# A nanobody against a predicted transcriptional regulator

The surface this nanobody covers combines a helix, a short strand and nearby loops, with charged side chains bordering hydrophobic patches. It belongs to a predicted transcriptional regulator from Gammaproteobacteria. All structures and binding effects here are model predictions, which experiments might not bear out.

Target sequence: MTTARIGVMPEHMIRRRMLAIAKGAYIPEPGEPKVWYASMKAASAVFSEENMNLLRIIDEKKPETVSELAELTGRAKSNLSVTLKNLEQKSLIRMVAGKGKAKKPVAMFTDVEIVISLAFERRFEALQVA

Starting nanobody: QVQLVESGGGLVQAGASLRLSCAASGSLLNSINAILGWYRQAPGKQRELVAAILTIFDDPNYADSVKGRFTISRDRAKNMVYLQMNSLKPEDTAVYYCNFYASLLGGVSESWGQGTQVTVSS

Structure prediction before any mutation:
Amino acid sequence: MTTARIGVMPEHMIRRRMLAIAKGAYIPEPGEPKVWYASMKAASAVFSEENMNLLRIIDEKKPETVSELAELTGRAKSNLSVTLKNLEQKSLIRMVAGKGKAKKPVAMFTDVEIVISLAFERRFEALQVA
Amino acid sequence: QVQLVESGGGLVQAGASLRLSCAASGSLLNSINAILGWYRQAPGKQRELVAAILTIFDDPNYADSVKGRFTISRDRAKNMVYLQMNSLKPEDTAVYYCNFYASLLGGVSESWGQGTQVTVSS
Repeated sequence: MTTARIGVMPEHMIRRRMLAIAKGAYIPEPGEPKVWYASMKAASAVFSEENMNLLRIIDEKKPETVSELAELTGRAKSNLSVTLKNLEQKSLIRMVAGKGKAKKPVAMFTDVEIVISLAFERRFEALQVA
Repeated sequence: QVQLVESGGGLVQAGASLRLSCAASGSLLNSINAILGWYRQAPGKQRELVAAILTIFDDPNYADSVKGRFTISRDRAKNMVYLQMNSLKPEDTAVYYCNFYASLLGGVSESWGQGTQVTVSS
């Protein structure tokens, strides 16, 4: 269970959807994309080849420390720590307790599906938010 | 994952102002599809949305009953959410709750504070 399912739709539809949820006027369906980006550019910045490759290494090799991941990837530990913070902020990894005092990354996803759907856009445009 | 603690409630006269604060903690506060909101519940009534900020756009939204009188804001550096309540009316009397709702890649995360009482006397 390692596929992130995300949506892309215009900003105003993202606003309508989220406000309807907050007002209790909309309950997302179980299969609906949970995270929506305002553009393909925004989505691709998060789900870049570089980020997806790193997630796959974390999932496959299961390093116990950031130092181990640095060795596996050939990256400087300091640069990698910055990258891992960014990925955690985007919910692509979780930093959990590892050996001793160290924290280890756990990949949340290895695959991504990007949804652009007129049916979803029509649904969200119809929501009562005012 | 997100912990919320409200403060700033109290008893005031109609026409007065109060500022509610919500201290938030947790790594998910900057999630792209998330809502930081203030809700209120008067005795015998349903909890209702008062004001919300959609984090992706930093845009405030307000219930019609409070537009022009209440202002929601956040301090990203301090992880604080505020509700400035001006021109208070007796019908604003309620327990006010801070709420965080995030639509994450792995599922929904929602947190509520314990609430703070606001009482507006005539």

Numbering runs sequentially along each chain, not by an antibody scheme. Residues belong to the nanobody unless labelled as the target's. Each variant is built on and compared with the reference, the best design so far, which is initially the starting nanobody.

## Lysine in place of Tyr101, proline in place of Leu105

Both positions lie in CDR3. Tyr101 rests against target Met18 and Ile21, and Leu105 against target Val35, Phe47 and Phe109. The modelled interface holds level, and the reference stays. Lysine only grazes the helix and proline keeps just target Phe109, so the contacts do not explain this tolerance.

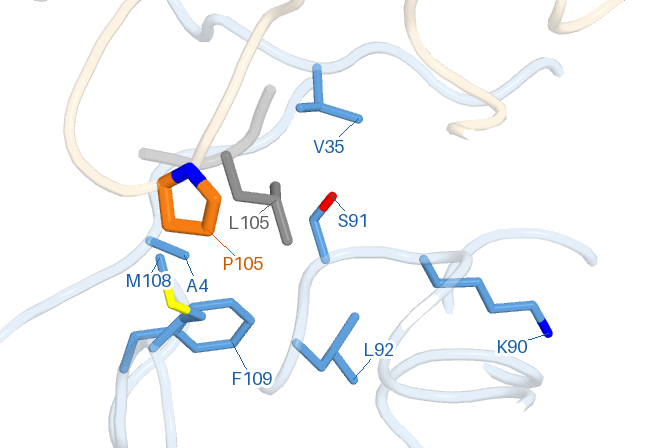
Proline at 105 near target Val35 and Phe109, with the old side chain gray, the new one orange and target residues blue. The close-ups each come from a single predicted structure, whose polar contacts are dashed; the description keeps to bonds found in a majority of the models.

## Valine in place of Ile35, glutamate in place of Leu54

Ile35 in CDR1 touches target Met18 and Ala22, while Leu54 in CDR2 touches target Arg15 and Met18. There is no clear predicted change, and neither edit is kept. Valine preserves the isoleucine's contacts, and glutamate lies against target Arg15 and Leu19 without forming a salt bridge.

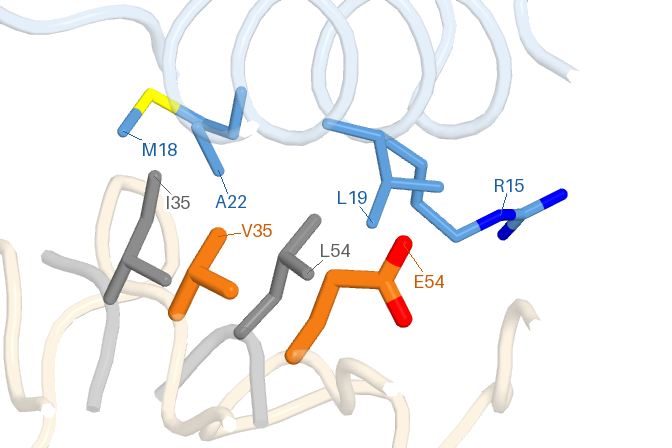
Valine at 35 and glutamate at 54 with target Arg15, Met18, Leu19 and Ala22.

## Tyrosine in place of Phe57, leucine in place of Gly107

Phe57 in CDR2 covers target Glu11, Ile14 and Arg15, and Gly107 in CDR3 brushes target Lys34. The modelled interface deteriorates, so the reference stands. Tyrosine loses target Ile14 and gains no hydrogen bond, while leucine adds bulk with little contact. Either could be responsible.

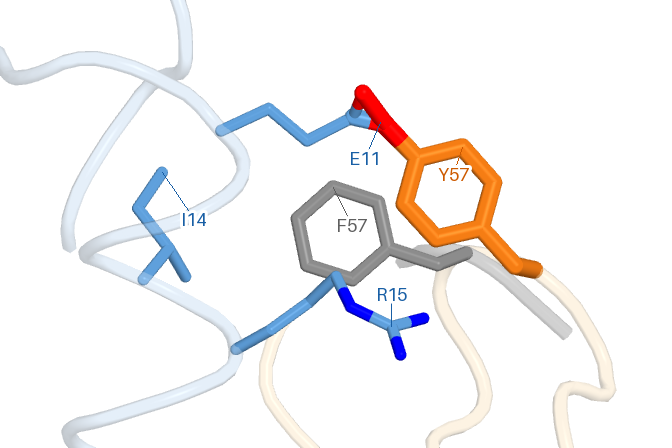
Tyrosine at 57 with target Glu11, Ile14 and Arg15.

## Glutamine in place of Leu54, phenylalanine in place of Leu105

Leu54 lies on target Arg15 and Met18, and Leu105 on the hydrophobic patch around target Phe47. A large predicted loss rules the pair out. Glutamine hydrogen-bonds to the backbone of target Arg15, and phenylalanine reaches further, to target Ala4, Ile6 and Ser91. However, Asn33 loses its hydrogen bond to the backbone of target Trp36, perhaps because the larger ring disturbs the fit.

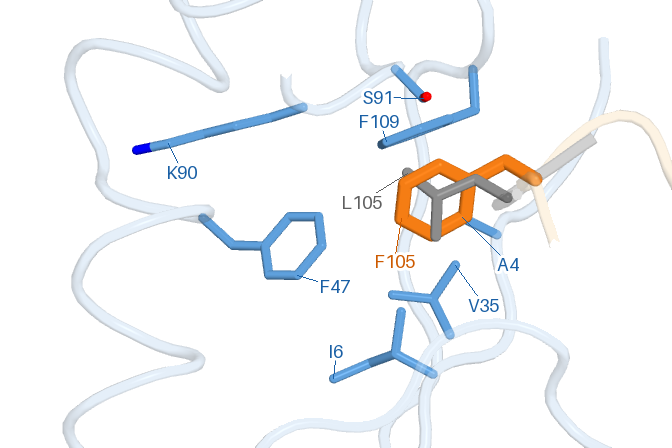
Phenylalanine at 105 among target Ile6, Val35, Phe47 and Phe109.

## Glycine in place of Ile32, proline in place of Leu105

Ile32 in CDR1 leans on target Tyr37, and Leu105 occupies its hydrophobic patch. The modelled interface is essentially unchanged, as is the reference. Glycine makes no lasting contact, but proline retains the leucine's partners and Leu104 picks up target Ser91. The contact with target Tyr37 appears dispensable.

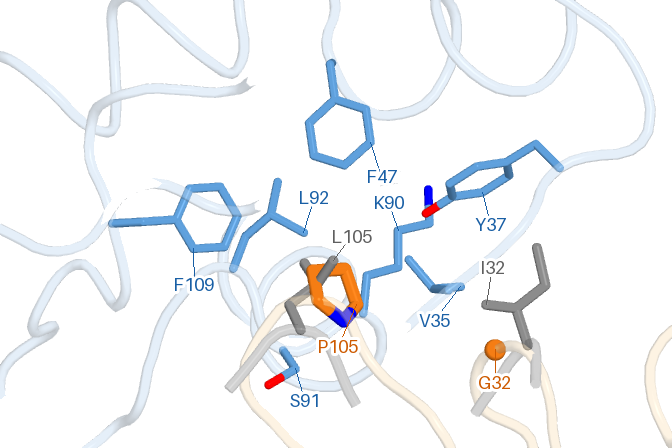
Glycine at 32 and proline at 105 with target Val35, Tyr37, Phe47 and Phe109.

## Leucine in place of Phe57, arginine in place of Ser103

Phe57 sits by target Glu11, Ile14 and Arg15, while Ser103 in CDR3 hydrogen-bonds to the backbone of target Lys34. The predicted loss is large, and both edits are dropped. The nanobody cannot be placed reliably, so no contacts are available to explain why.

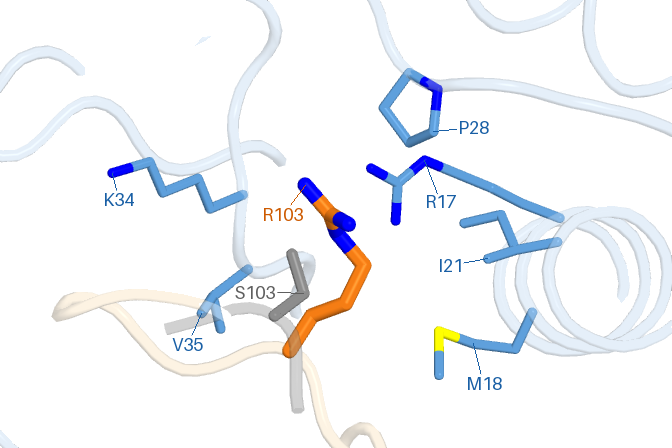
Arginine at 103 with target Arg17, Pro28 and Lys34.

## Phenylalanine in place of Asn33, arginine in place of Ser103

Asn33 in CDR1 touches target Met18, Val35 and Trp36 and bonds to the backbone of the last. Ser103 bonds to that of target Lys34. Neither a predicted gain nor a loss emerges, and the reference remains. Both bonds vanish, and arginine approaches the like charges of target Arg17 and Lys34. New packing may compensate, including phenylalanine against target Tyr37 and Lys90. Since Arg103 is tolerated here, Leu57 becomes the likelier culprit in the preceding variant.

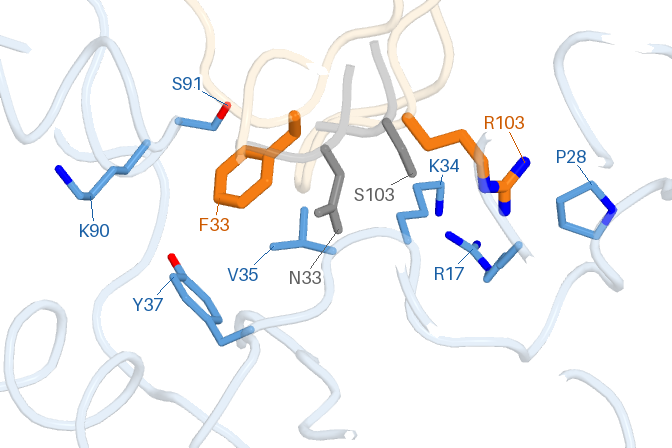
Phenylalanine at 33 and arginine at 103 with target Arg17, Lys34, Tyr37 and Lys90.

## Serine in place of Tyr101, arginine in place of Leu105

Tyr101 covers target Met18 and Ile21, and Leu105 meets target Val35, Phe47 and Phe109. The modelled interface deteriorates, and the variant is set aside. The nanobody shifts, with serine out of steady contact and arginine skimming the loop around target Pro28. Giving up both hydrophobic patches is the likely cost.

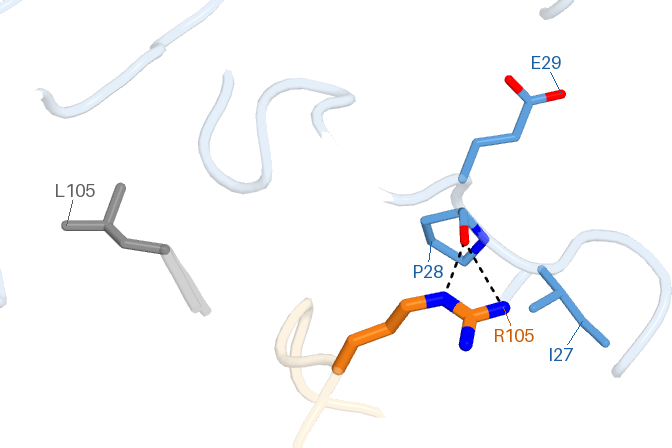
Arginine at 105 near target Ile27, Pro28 and Glu29, with the old binder laid onto the new pose.

## Glutamate in place of Asp59, valine in place of Gly107

Asp59 in CDR2 forms a salt bridge with target Arg15, and Gly107 brushes target Lys34. A predicted gain makes this the new reference. The longer glutamate keeps the bridge and also lies against the arginine. Valine makes little contact, but Val108 now meets target Lys34 and Leu105 adds target Ser91. This extra packing may outweigh the loss of Asn33's backbone bond.

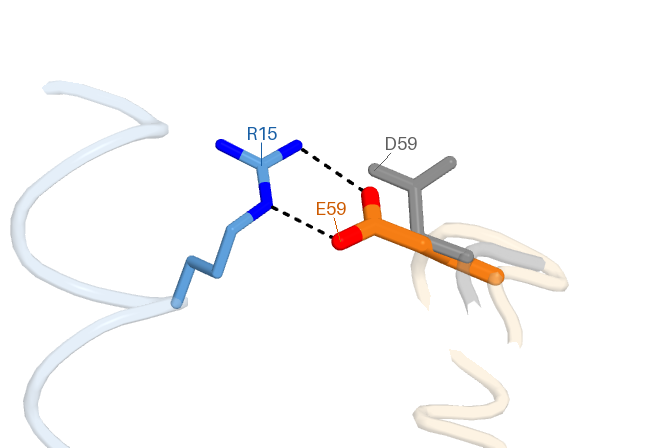
Glutamate at 59 with target Arg15.

## Aspartate in place of Gly106, glutamate in place of Ser109

In CDR3, Gly106 grazes target Lys34 and Phe109, while Ser109 has no stable partner. The modelled interface improves, and both edits are carried forward. Aspartate settles against target Phe109, and glutamate remains free. The added contact or a stiffer loop could help, though the edits cannot be separated.

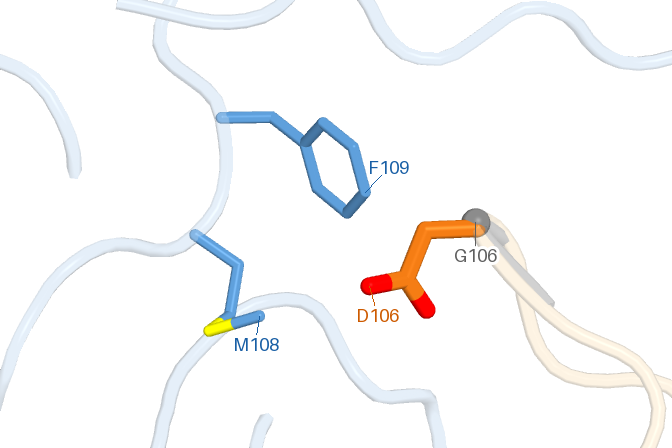
Aspartate at 106 with target Met108 and Phe109.

## Proline in place of Leu105, glycine in place of Asp106

Leu105 now touches target Val35, Phe47, Ser91, Leu92 and Phe109, the last shared with Asp106. The result is a predicted loss, so the reference holds. Proline keeps only target Val35 and Phe109, and glycine merely brushes target Lys34. Given proline's earlier tolerance, removing the aspartate may be part of the cost.

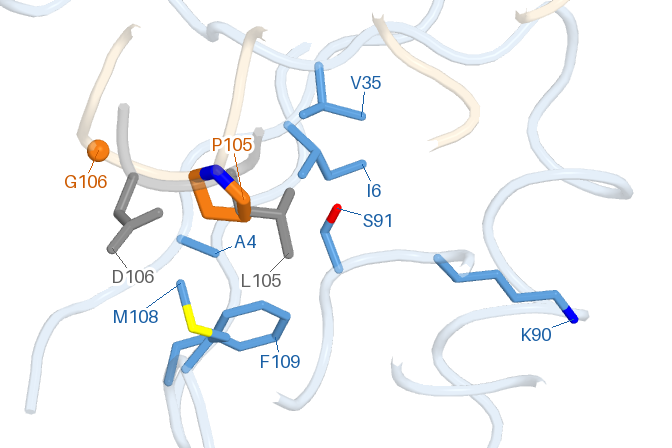
Proline at 105 and glycine at 106 with target Val35, Ser91, Met108 and Phe109.

## Valine in place of Leu54, tyrosine in place of Phe57

Leu54 touches target Arg15, Met18 and Leu19, and Phe57 touches target Glu11, Ile14 and Arg15. The modelled interface improves, giving a new reference. Valine makes only light contact, while tyrosine hydrogen-bonds to target Glu11. Ile32 meets target Glu11 and Ile14, and Asn33 regains its backbone bond, although Glu59 loses its salt bridge. Tyr57 featured in an earlier loss, so its value probably depends on its surroundings, perhaps on the room valine leaves.

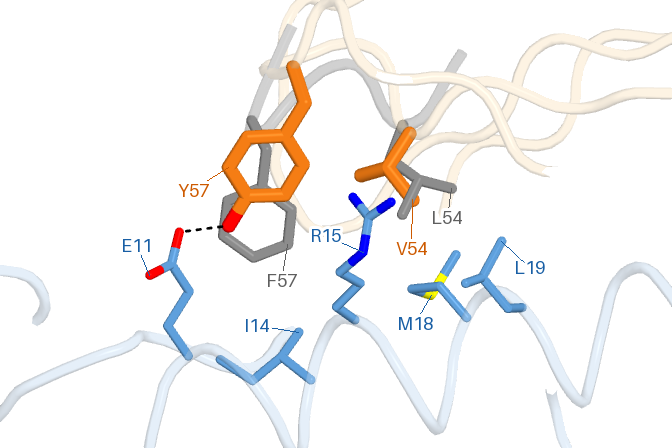
Valine at 54 and tyrosine at 57 with target Glu11, Ile14, Arg15, Met18 and Leu19.

## Phenylalanine in place of Tyr57, aspartate in place of Glu59

Tyr57 bonds to target Glu11 and lies against target Arg15, which Glu59 only grazes. The modelled interface comes out about even, and the reference is retained. Phenylalanine keeps the packing without the hydrogen bond, while aspartate restores the salt bridge. One polar interaction may substitute for the other.

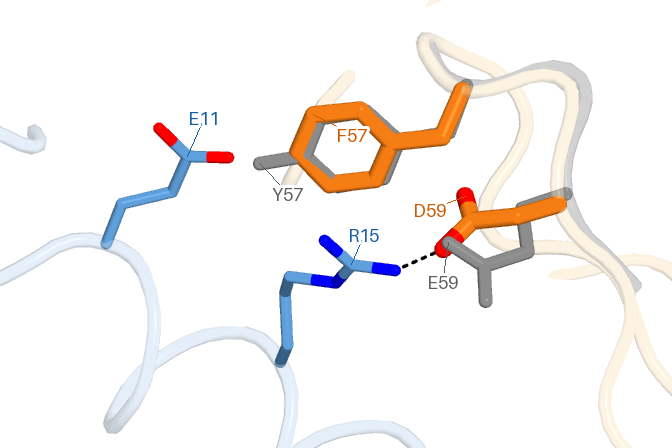
Phenylalanine at 57 and aspartate at 59 with target Glu11 and Arg15.

## Aspartate in place of Tyr101, phenylalanine in place of Ser103

Tyr101 covers target Met18 and Ile21, and Ser103 touches target Lys34 and bonds to its backbone. The modelled interface deteriorates sharply, and neither edit survives. Phenylalanine takes over the tyrosine's partners, but the backbone bond goes and Ile32 loses its contacts. Aspartate finds no partner, and its charge probably suits this hydrophobic area poorly.

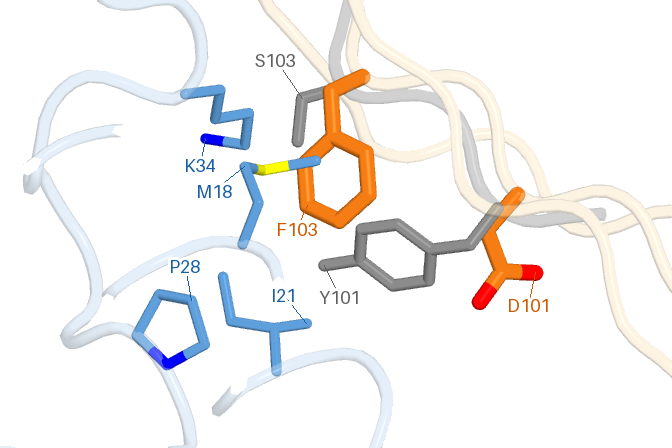
Aspartate at 101 and phenylalanine at 103 with target Met18, Ile21 and Lys34.

## Leucine in place of Asn33, tyrosine in place of Val108

Asn33 touches target Val35 and bonds to the backbone of target Trp36, while Val108 in CDR3 rests on target Lys34. A large predicted loss leaves the reference in place. Leucine trades the strand for target Ile14 and Met18, and tyrosine hydrogen-bonds to target Arg17. Ile32 and framework Leu49 both lose helix contacts, suggesting a poorer overall fit.

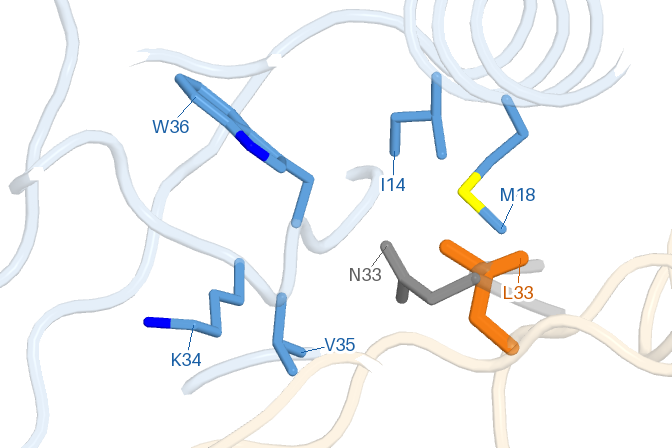
Leucine at 33 with target Ile14, Met18, Val35 and Trp36.

## Lysine in place of Tyr57, isoleucine in place of Leu104

Tyr57 spans target Glu11 and Arg15, and Leu104 in CDR3 skims target Lys34, Val35 and Ser91. Here the modelled interface deteriorates greatly, and the edits are discarded. Lysine forms a salt bridge with target Glu11 but sits near the positive target Arg15, while isoleucine remains peripheral. Repulsion and the missing ring plausibly outweigh the bridge.

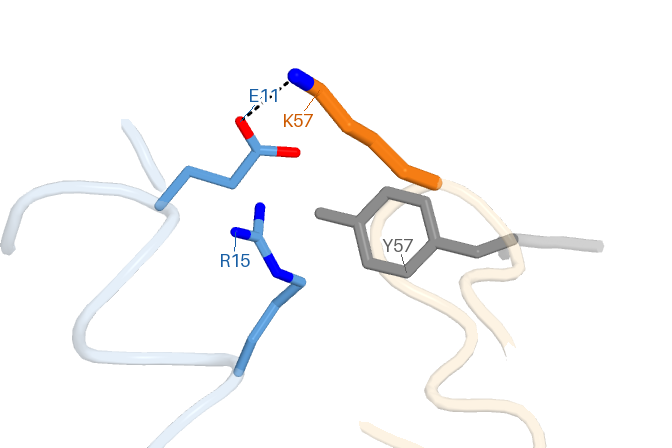
Lysine at 57 with target Glu11 and Arg15.

## Phenylalanine in place of Tyr57, glycine in place of Leu104

Tyr57 bonds to target Glu11 and touches target Arg15, while Leu104 makes only glancing contacts. The predicted loss is large, and the reference stays. Phenylalanine keeps only target Glu11, and Ile32 and Leu49 lose helix contacts, although Glu59 regains its bridge. Phe57 was tolerated alongside Asp59, so suspicion falls on glycine loosening CDR3.

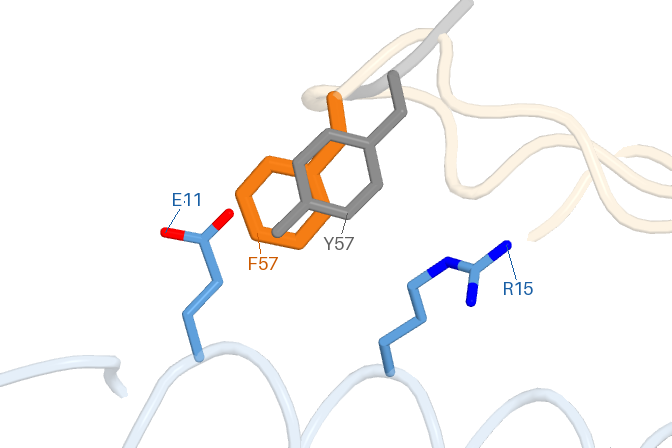
Phenylalanine at 57 with target Glu11 and Arg15.

## What the target wants

The best design carries Val54, Tyr57, Glu59, Asp106, Val107 and Glu109. Its interface is confidently modelled and represents a large predicted gain over the start.

Final nanobody: QVQLVESGGGLVQAGASLRLSCAASGSLLNSINAILGWYRQAPGKQRELVAAIVTIYDEPNYADSVKGRFTISRDRAKNMVYLQMNSLKPEDTAVYYCNFYASLLDVVEESWGQGTQVTVSS

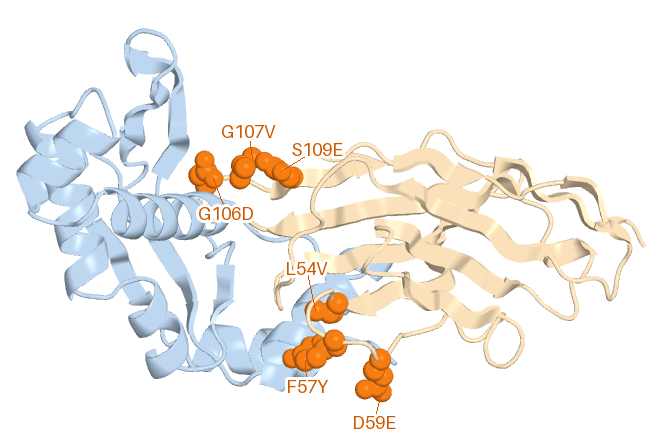
The final complex, with the target pale blue, the binder pale orange and the changed side chains as orange spheres.

The predictions favor hydrophobic cover for the target helix from Ile32, Ile35, Leu49 and Tyr101, supported by Tyr39's hydrogen bond to the backbone of target Ala22. Near target Glu11 and Arg15, they favor an aromatic ring at 57 and an acid at 59, with tyrosine best accompanied by Val54.

Along the target's strand and adjoining loop, small polar Asn33 and Ser103 supply backbone hydrogen bonds, though other packing can sometimes replace them. Leucine at 105 suits the patch around target Val35, Phe47 and Phe109, with Asp106 beside it touching target Met108.

The edits to avoid, each seen only in a pair, are leucine or lysine at 57, serine or aspartate at 101, phenylalanine or arginine at 105, and glycine at 104. The predictions also disfavor Leu33 with Tyr108, and they favor keeping the overall fit over adding a single attractive contact.